Target, the flagellar protein FliT from Paenibacillus: MDNVIDQLEEITQSIMVSLSHSSFEDLENFVEERQRIIDHINHLKLEKPITSEQFIRLQEILKCDPLILDKMLELKNEASNWLQQRGQAKVRSHAYEMVYTPDSILMDKKN

Starting antibody Fv: VH: QVQLQESGPGLVKPSETLSLTCSISGVPVGFPLSSWIRQSPGKGLEWIGYINVKEKTNYNPSLKSRLTISVDTSKNQFSLKITSVTAADTAVYYCASGKIGIPRALHYWGQGTPVTVSS VL: EIVLTQSPATLSVSPGGRASLSCRASQSIYEFLSWYQQKPGQAPRLVIYGASRLATDISPRFSGSRSGTDFNLTISRMQSGDFAVYFCQQYLSKPSTFGQGTKLEIK

Here is the predicted structure of the unmutated complex.
């Protein structure tokens, strides 16, 4: 569990330090890797409950979620405006379809 | 656009300290992780460790007691020191970095610098 | 520490052919596996990460797959630049570890 939480912390720190300058590719890489890590955390929780220390670590990492979500929405709105100007409303990108569930890891602990 | 370049002595005497520097351009040092890897005929590719922008280090346990990785942010460089070297430390040494969002997948590599431990 | 075992040690393929390289992990690493290409006198080059995700500027002739702890790298329509040594790496656990390599050579 701690190794997977380390990975989540590393990718989150990486994106947060450069958030204002993040490209579409950077956010795509982040969202995909984040989802892989979250899926593995959730699978590990089925075998062994997370500790209080692990829960606190996850809470601190997830405090970054509002800022990351705001950047994703900013890029989605910029791309949507660009596409409307050019009449290409159906061009899809991974960034605009990102599913972001900041509290999913923590919610299972309440069951 | 991201470039890494190793530098340092190619020959080190047994029991002395191996010391290498990696110069980085295109991104700040430690972004997202600044890593050292070595390659030898006997052990192939071996991960040595990394350092992040907060100067937090992670070392291979097999080397940890002899190993120091540090940064010089003013020069945008990070360094490797291995004390008490033996012939087993003879290798080509690489510095490497990931991309933002996937820091542990090594997208960027230096050219490599051969280091020989010999009397 | 997690051991990665690559097979075969050497694979001969005709130009234009298809290569399949195997990497097996000693324990579960989920999708935290990358593939590197290394030519003589050069540093490794990232080809695949996340078991199946194509690295930047890598030809879509390269693909990766996972079945449990078994991972494959597939190269279709082999070109002269594809003949090299290929390494897998797990990046789930510390220390990160590499396979011993598969040499892909002209048949």
């Amino acid at each position: 569990m701690d190794n997977v939480i380390d990975q989540l912390e590393e990718i989150t720190q990486s994106i947060m330090v450069s958030l204002s300058h993040s490209s579409f590719e950077d956010l795509e890489n982040f969202v995909e890797e984040r989802q892989r890590i979250i899926d593995h955390i959730n699978h590990l929780k089925l075998e062994k409950p997370i500790t209080s220390e692990q829960f606190i670590r996850l809470q601190e990492i997830l405090k970054c979620d509002p800022l990351i979500l705001d950047k994703m929405l900013e890029l989605k709105n910029e791309a949507s405006n660009w596409l409307q100007q050019r009449g290409q409303a159906k061009v899809r990108s991974h960034a605009y379809e990102m599913v972001y569930t900041p509290d999913s890891i923590l919610m299972d602990k309440k069951n | 656009q991201v470039q890494l370049q190793e530098s340092g002595p190619g020959l080190v005497k047994p029991s002395e300290t191996l010391s290498l520097t990696c110069s980085i351009s295109g991104v700040p040092v430690g972004f997202p992780l600044s890593s050292w890897i070595r390659q030898s005929p006997g052990k192939g590719l071996e991960w040595i460790g990394y350092i992040n922008v907060k100067e937090k280090t992670n070392y291979n346990p097999s080397l940890k007691s002899r190993l120091t990785i540090s940064v010089d942010t003013s020069k945008n460089q990070f360094s490797l020191k291995i004390t008490s070297v033996t012939a087993a430390d003879t290798a080509v040494y690489y510095c490497a970095s990931g991309k933002i969002g996937i820091p542990r997948a090594l997208h960027y590599w230096g050219q490599g610098t051969p280091v020989t431990v010999s009397s | 520490e997690i051991v990665l075992t690559q097979s075969p040690a050497t694979l001969s393929v005709s130009p234009g052919g298809r290569a399949s390289l195997s990497c097996r992990a000693s324990q579960s690493i989920y999708e935290f596996l990358s593939w590197y290409q290394q030519k003589p006198g050069q540093a490794p080059r990232l080809v695949i990460y996340g078991a199946s995700r194509l690295a930047t500027d890598i030809s879509p002739r390269f693909s990766g797959s996972r079945s449990g702890t078994d991972f494959n790298l597939t190269i279709s329509r082999m070109q002269s630049g594809d003949f090299a040594v290929y390494f897998c790496q797990q990046y789930l656990s510390k220390p990160s570890t590499f396979g011993q390599g598969t040499k892909l050579e002209i048949k």

The site is a mostly helical face of FliT, where acidic Glu10 and Glu33 lie among hydrophobic Ile11, Val17 and Ile37, with Arg36 and His40 toward one end. Antibody residues are marked HC (heavy chain) or LC (light chain) and numbered sequentially along each chain; unmarked residues are FliT's. All structures and effects come from comparing computed models, not from measurement. Each step is judged against the baseline, the best design so far.

## Step 1

HC Asn52 grazes Gln13, and HC Ile102 rests against Glu33. Is HC Asn52Ala + HC Ile102Lys beneficial, detrimental or neutral?

Prediction: Neutral; the baseline stays. HC Ala52 has no lasting contact. HC Lys102 meets Asn29 and forms a salt bridge with Glu33, but HC Lys99 loses its bridge to Glu25, so the changes may cancel.

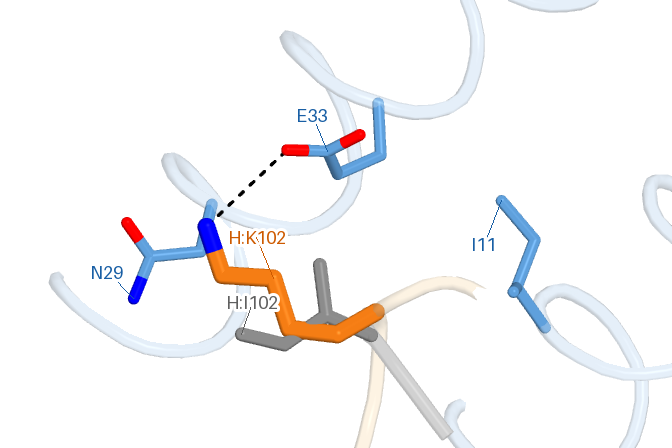
HC Ile102Lys beside Ile11, Asn29 and Glu33, with the old side chain gray, the new one orange and FliT residues blue. The close-ups each come from a single predicted structure, whose polar contacts are dashed; the text follows the consensus of the predictions, so the two can differ.

## Step 2

HC Pro103 lies against Glu10 and Ile11, while LC Ser93 brushes Asn3. Is predicted binding worse or better with HC Pro103Trp + LC Ser93Asn?

Prediction: Worse; the baseline stays. The antibody cannot be placed reliably. Tryptophan may be too bulky for proline's niche, though neither edit is tested alone.

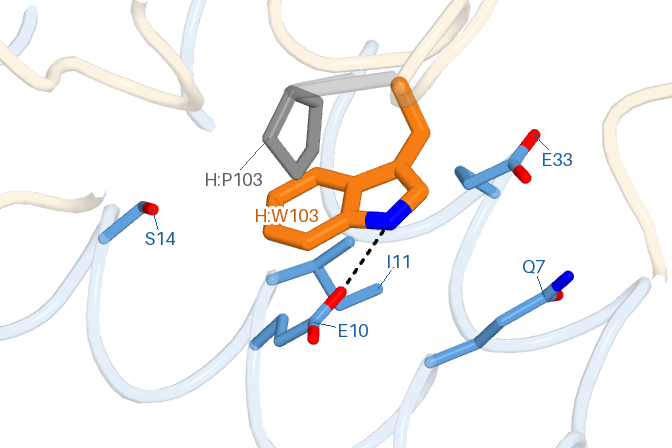
HC Pro103Trp near Glu10, Ile11 and Ser14.

## Step 3

HC Phe31, in CDR-H1, leans on Val17. Could HC Phe31Leu weaken the modelled interaction?

Prediction: Unlikely; it should strengthen it, and this becomes the baseline. HC Leu31 touches both Ser14 and Val17, although HC Ile102 leaves Glu33. A smaller side chain probably fits this helix surface more easily than an aromatic ring.

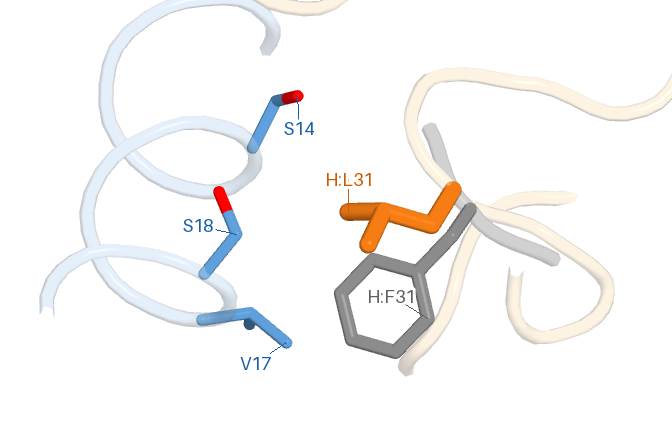
HC Phe31Leu beside Ser14, Val17 and Ser18.

## Step 4

HC Leu31 covers Ser14 and Val17, and LC Lys94 pairs with Asp6. Which label suits HC Leu31Ala + LC Lys94Asp: beneficial, detrimental or neutral?

Prediction: Neutral; the baseline holds. HC Ala31 still reaches Val17, while LC Asp94 loses the salt bridge. That bridge seems dispensable, or new CDR-H3 contacts with Glu10, Ser14 and Ser18 compensate.

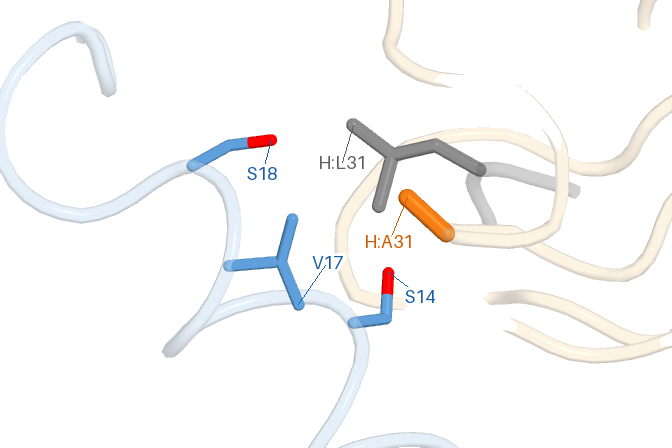
HC Leu31Ala beside Ser14, Val17 and Ser18.

## Step 5

LC Tyr30 sits against His40 and His43; LC Ser96 has no regular contact. Does LC Tyr30Asp + LC Ser96Trp make predicted binding worse or better?

Prediction: Better; both edits join the baseline. LC Asp30 hydrogen-bonds to His40, and HC Ile102 regains Glu33. A carboxylate is a good partner for histidine, but LC Trp96, though clear of FliT, could also help by supporting nearby loops.

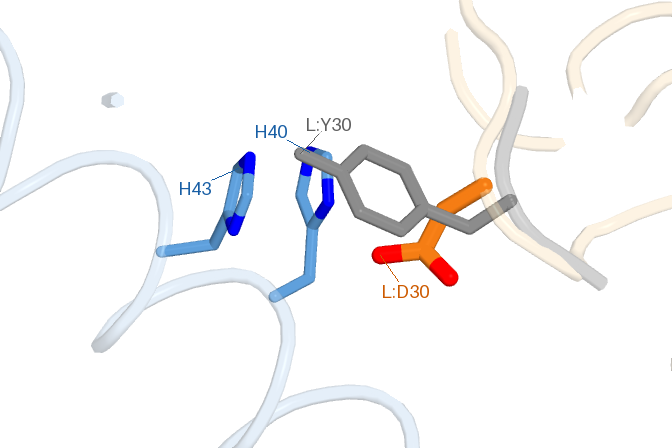
LC Tyr30Asp beside His40 and His43.

## Step 6

HC Tyr50 hydrogen-bonds to Glu10. LC Leu92 touches His40 and bonds to Gln7 through its backbone. Could HC Tyr50Asp + LC Leu92Phe weaken the modelled interaction?

Prediction: Yes, it likely weakens it greatly; the baseline stays. LC Phe92 keeps those contacts and adds a backbone bond to Asn3, but HC Asp50 loses Glu10. Replacing a hydrogen-bond donor with an acid near glutamate is a plausible cause, though the phenylalanine may contribute.

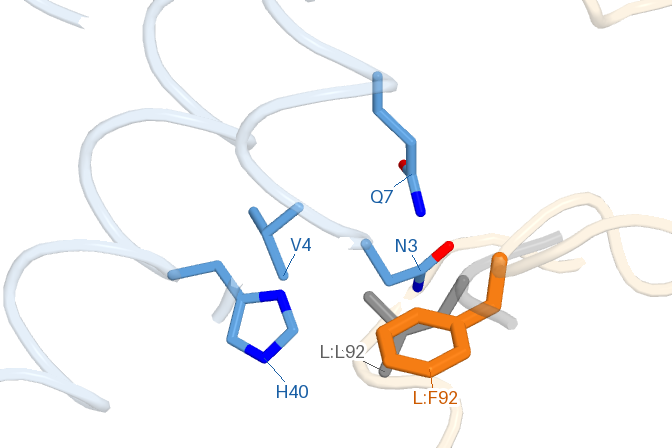
LC Leu92Phe among Asn3, Gln7 and His40.

## Step 7

HC Leu31 meets Ser14 and Val17. HC Gly101, in CDR-H3, skims Ile11, Asp26, Asn29, Phe30 and Glu33. Is HC Leu31Tyr + HC Gly101Thr beneficial, detrimental or neutral?

Prediction: Strongly detrimental; the baseline stands. HC Tyr31 keeps Val17 and hydrogen-bonds to Ser18, while HC Thr101 presses on Asn29 and Phe30. HC Lys99 loses Glu25 and HC Ile102 loses Asn29, suggesting that added bulk disturbs the loop.

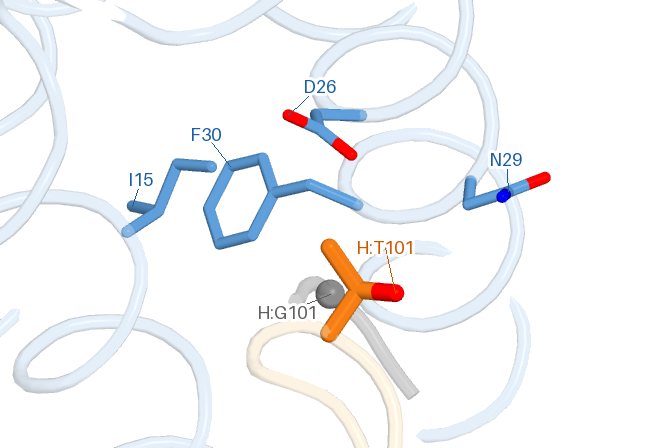
HC Gly101Thr among Ile15, Asp26, Asn29 and Phe30.

## Step 8

HC Gly101 lightly touches those same residues, including acidic Asp26 and Glu33. Is predicted binding worse or better with HC Gly101Arg alone?

Prediction: Worse; the baseline stays. HC Arg101 lies against Asn29 and Glu33 without a salt bridge, while HC Lys99, HC Ile100 and HC Ile102 each lose contacts. Glycine's lack of a side chain probably lets this loop settle close to FliT.

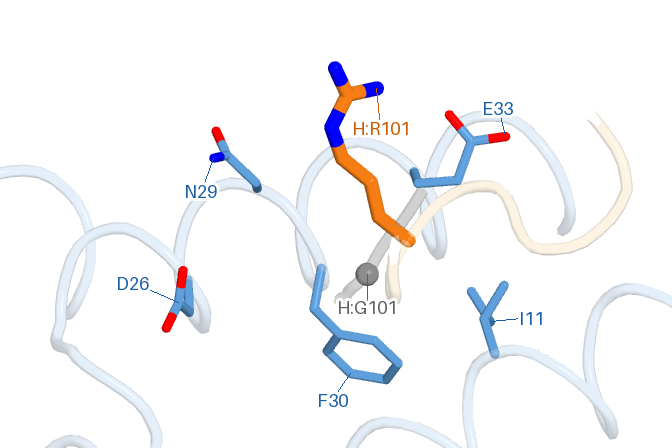
HC Gly101Arg among Asp26, Asn29, Phe30 and Glu33.

## Step 9

LC Phe32 nestles among Gln7, Arg36, Ile37 and His40, while HC Gly101 skims the patch around Asn29. Could HC Gly101Arg + LC Phe32Val weaken the modelled interaction?

Prediction: Yes, probably severely; the baseline holds. HC Arg101 again meets Asn29 and Glu33, but LC Val32 only brushes Gln7. The antibody shifts, and HC Leu31 and HC Tyr50 lose their contacts. The drop exceeds that from arginine alone, suggesting that the aromatic ring is an anchor.

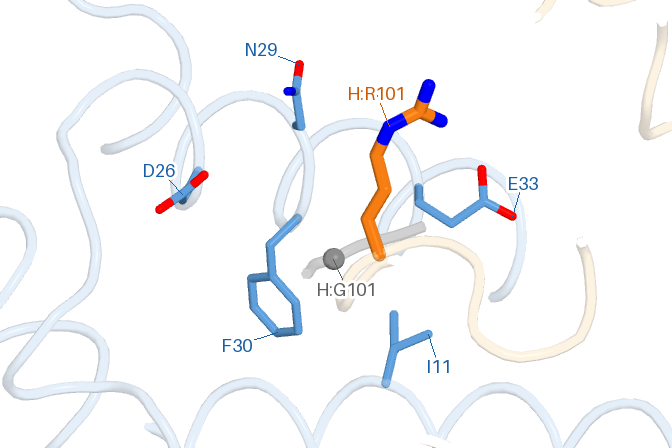
HC Gly101Arg near Ile11, Asn29 and Glu33.

## Step 10

HC Lys99 pairs with Glu25, and LC Phe32 spans Gln7, Arg36, Ile37 and His40. Is HC Lys99Arg + LC Phe32Met beneficial, detrimental or neutral?

Prediction: Strongly detrimental; the baseline stays. HC Arg99 preserves the salt bridge, whereas LC Met32 retains only Gln7. A flexible hydrophobic chain seems a poor substitute for the broad, flat ring.

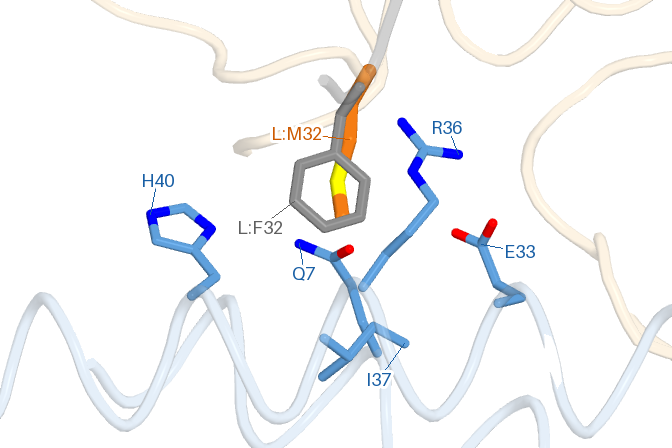
LC Phe32Met near Gln7, Arg36, Ile37 and His40.

## Step 11

LC Glu31 rests on Arg36, and LC Leu92 contacts Gln7 and His40. Is predicted binding worse or better with LC Glu31Trp + LC Leu92Phe?

Prediction: Much worse; the baseline stands. LC Trp31 hydrogen-bonds to Glu33 and covers Arg36, Ile37 and His40, while LC Phe92 moves to Asn3. LC Phe32 loses Arg36 and His40, so the new rings may crowd it out.

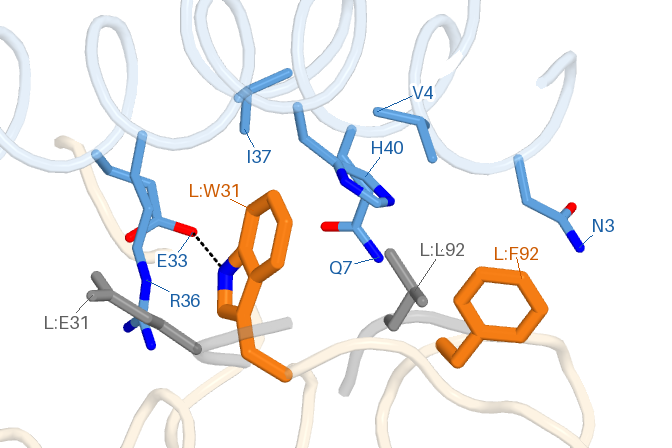
LC Glu31Trp + LC Leu92Phe near Asn3, Gln7, Arg36 and His40.

## Step 12

HC Leu31 touches Ser14 and Val17. Could HC Leu31Ile weaken the modelled interaction?

Prediction: Unlikely; it should stay similar, and leucine is kept. HC Ile31 makes no stable contact, while HC Pro28 reaches His21 and HC Ile100 reaches Ser18. Leucine's earlier benefit may therefore owe more to removing phenylalanine than to its own packing.

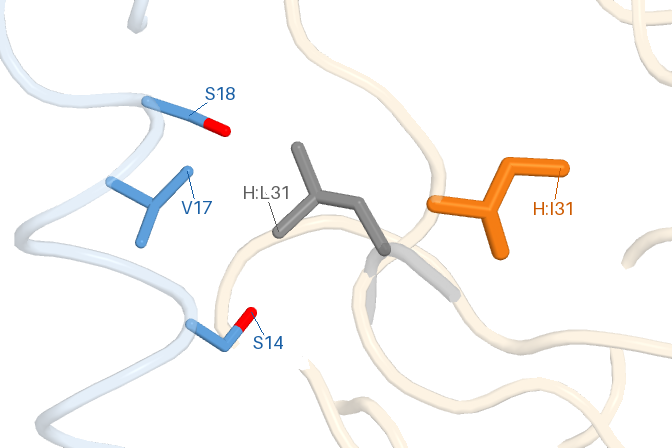
HC Leu31Ile beside Ser14, Val17 and Ser18.

## Step 13

In CDR-H1, HC Gly30 has no lasting contact and HC Pro32 grazes Ser14. Is HC Gly30Ser + HC Pro32Asn beneficial, detrimental or neutral?

Prediction: Beneficial; both edits enter the baseline. HC Ser30 only brushes Val17, and HC Asn32 stays clear, so direct contacts do not explain the gain. Replacing glycine and proline may reshape the loop: HC Leu31 trades Ser14 for His21, and HC Leu33 and HC Tyr50 settle against Glu10. HC Lys99 gives up Glu25.

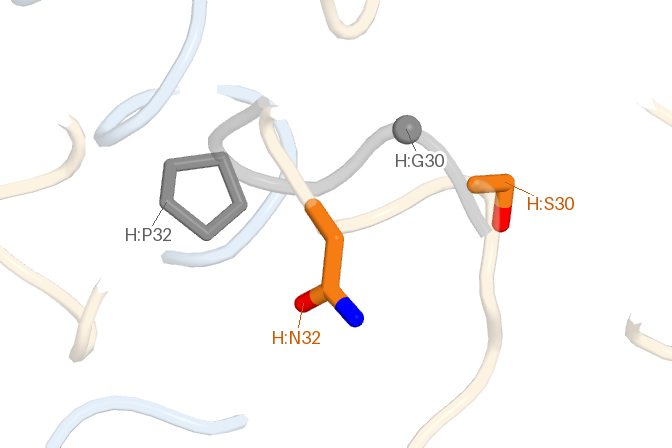
HC Gly30Ser + HC Pro32Asn, with the old binder overlaid on the new pose and no FliT residue near enough to draw.

## Step 14

LC Asp30 hydrogen-bonds to His40, and LC Leu92 contacts Gln7 and His40. Does LC Asp30Gly + LC Leu92Arg make predicted binding worse or better?

Prediction: Much worse; the baseline stays. No dependable binding position emerges. Changing both partners of His40, and swapping negative charge for positive, may undo this end of the interface.

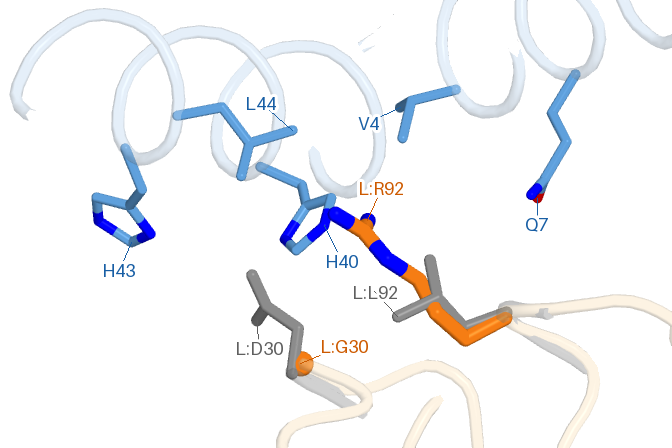
LC Asp30Gly + LC Leu92Arg, overlaid on the earlier pose, near Gln7, His40 and His43.

## Step 15

HC Leu31 rests on Val17 and His21, while HC Lys99 grazes Asp26 and Asn29. Could HC Leu31Pro + HC Lys99Leu weaken the modelled interaction?

Prediction: Yes, likely by a lot; the baseline holds. HC Pro31 makes only a backbone bond to Ser14, and HC Leu99 brushes Asn29. HC Asn52 loses its hydrogen bond to Glu10. Proline may distort CDR-H1, and removing lysine's charge near an acidic patch could also hurt.

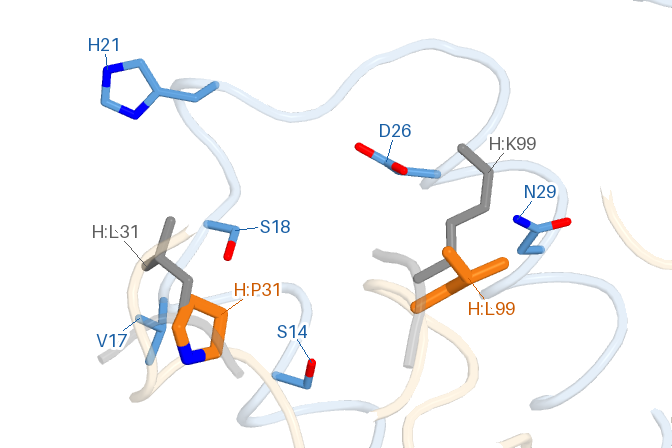
HC Leu31Pro + HC Lys99Leu near Ser14, Val17, His21 and Asn29.

## Step 16

LC Phe32 lies against Arg36, Ile37 and His40. LC Arg53 pairs with Glu32 but sits near like-charged Arg36. Is LC Phe32Asp + LC Arg53Leu beneficial, detrimental or neutral?

Prediction: Detrimental; the baseline stays. LC Asp32 merely grazes Gln7, LC Leu53 grazes Arg36, and LC Asp30 loses its bond to His40. Losing the ring and salt bridge probably outweighs any relief from charge repulsion.

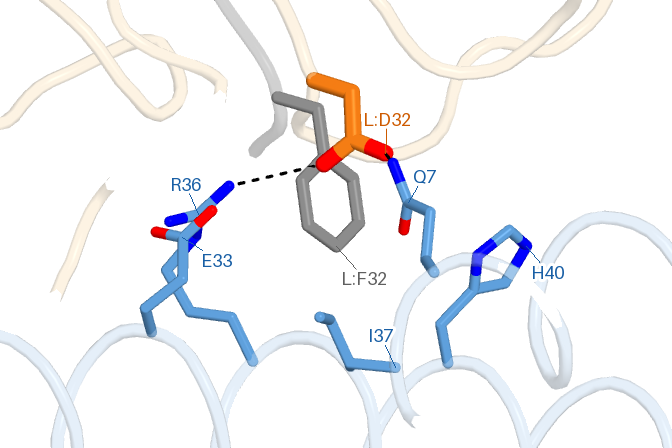
LC Phe32Asp near Gln7, Arg36, Ile37 and His40.

## What the predictions favor

The best design comes from step 13 and carries HC Gly30Ser + HC Phe31Leu + HC Pro32Asn + LC Tyr30Asp + LC Ser96Trp. It is predicted to bind far better than the start, with a confidently modelled interface.

Final antibody: VH: QVQLQESGPGLVKPSETLSLTCSISGVPVSLNLSSWIRQSPGKGLEWIGYINVKEKTNYNPSLKSRLTISVDTSKNQFSLKITSVTAADTAVYYCASGKIGIPRALHYWGQGTPVTVSS VL: EIVLTQSPATLSVSPGGRASLSCRASQSIDEFLSWYQQKPGQAPRLVIYGASRLATDISPRFSGSRSGTDFNLTISRMQSGDFAVYFCQQYLSKPWTFGQGTKLEIK

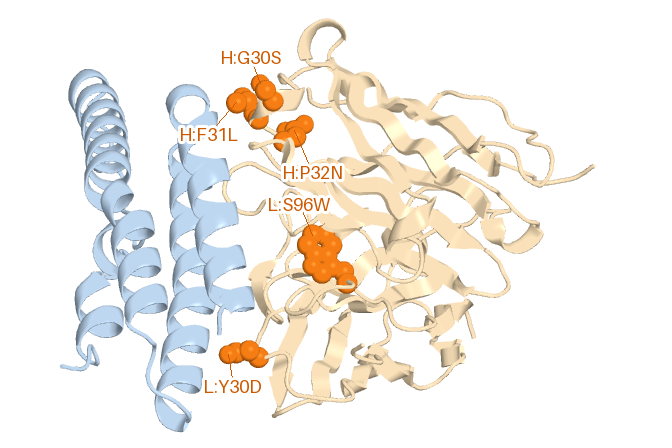
The final complex, with FliT pale blue, the antibody pale orange and side chains that differ from the start as orange spheres.

Around Arg36, Ile37 and His40, the predictions favor aromatic LC Phe32, flanked by acids: LC Asp30 for His40 and LC Glu31 for Arg36. LC Leu92 contacts Gln7 and His40, and LC Arg53 pairs with Glu32. Every variant replacing LC Phe32 or LC Leu92 fares worse, although each carries a second edit.

At Glu10, the models favor hydrogen-bond donors, HC Tyr50 and HC Asn52. Near Val17 they prefer a modest aliphatic residue at HC position 31, with the HC Ser30 and HC Asn32 pair around it. CDR-H3 does best with HC Gly101 and compact HC Pro103, while HC Ile100 and HC Ile102 supply packing and HC Arg104 pairs with Glu33.

The predictions argue against a side chain at HC position 101 and, less directly, against an acid facing Glu10, aromatic rings or proline at HC position 31, and extra bulk beside LC Phe32. New contacts seem to offer little when they displace those that already carry the interface.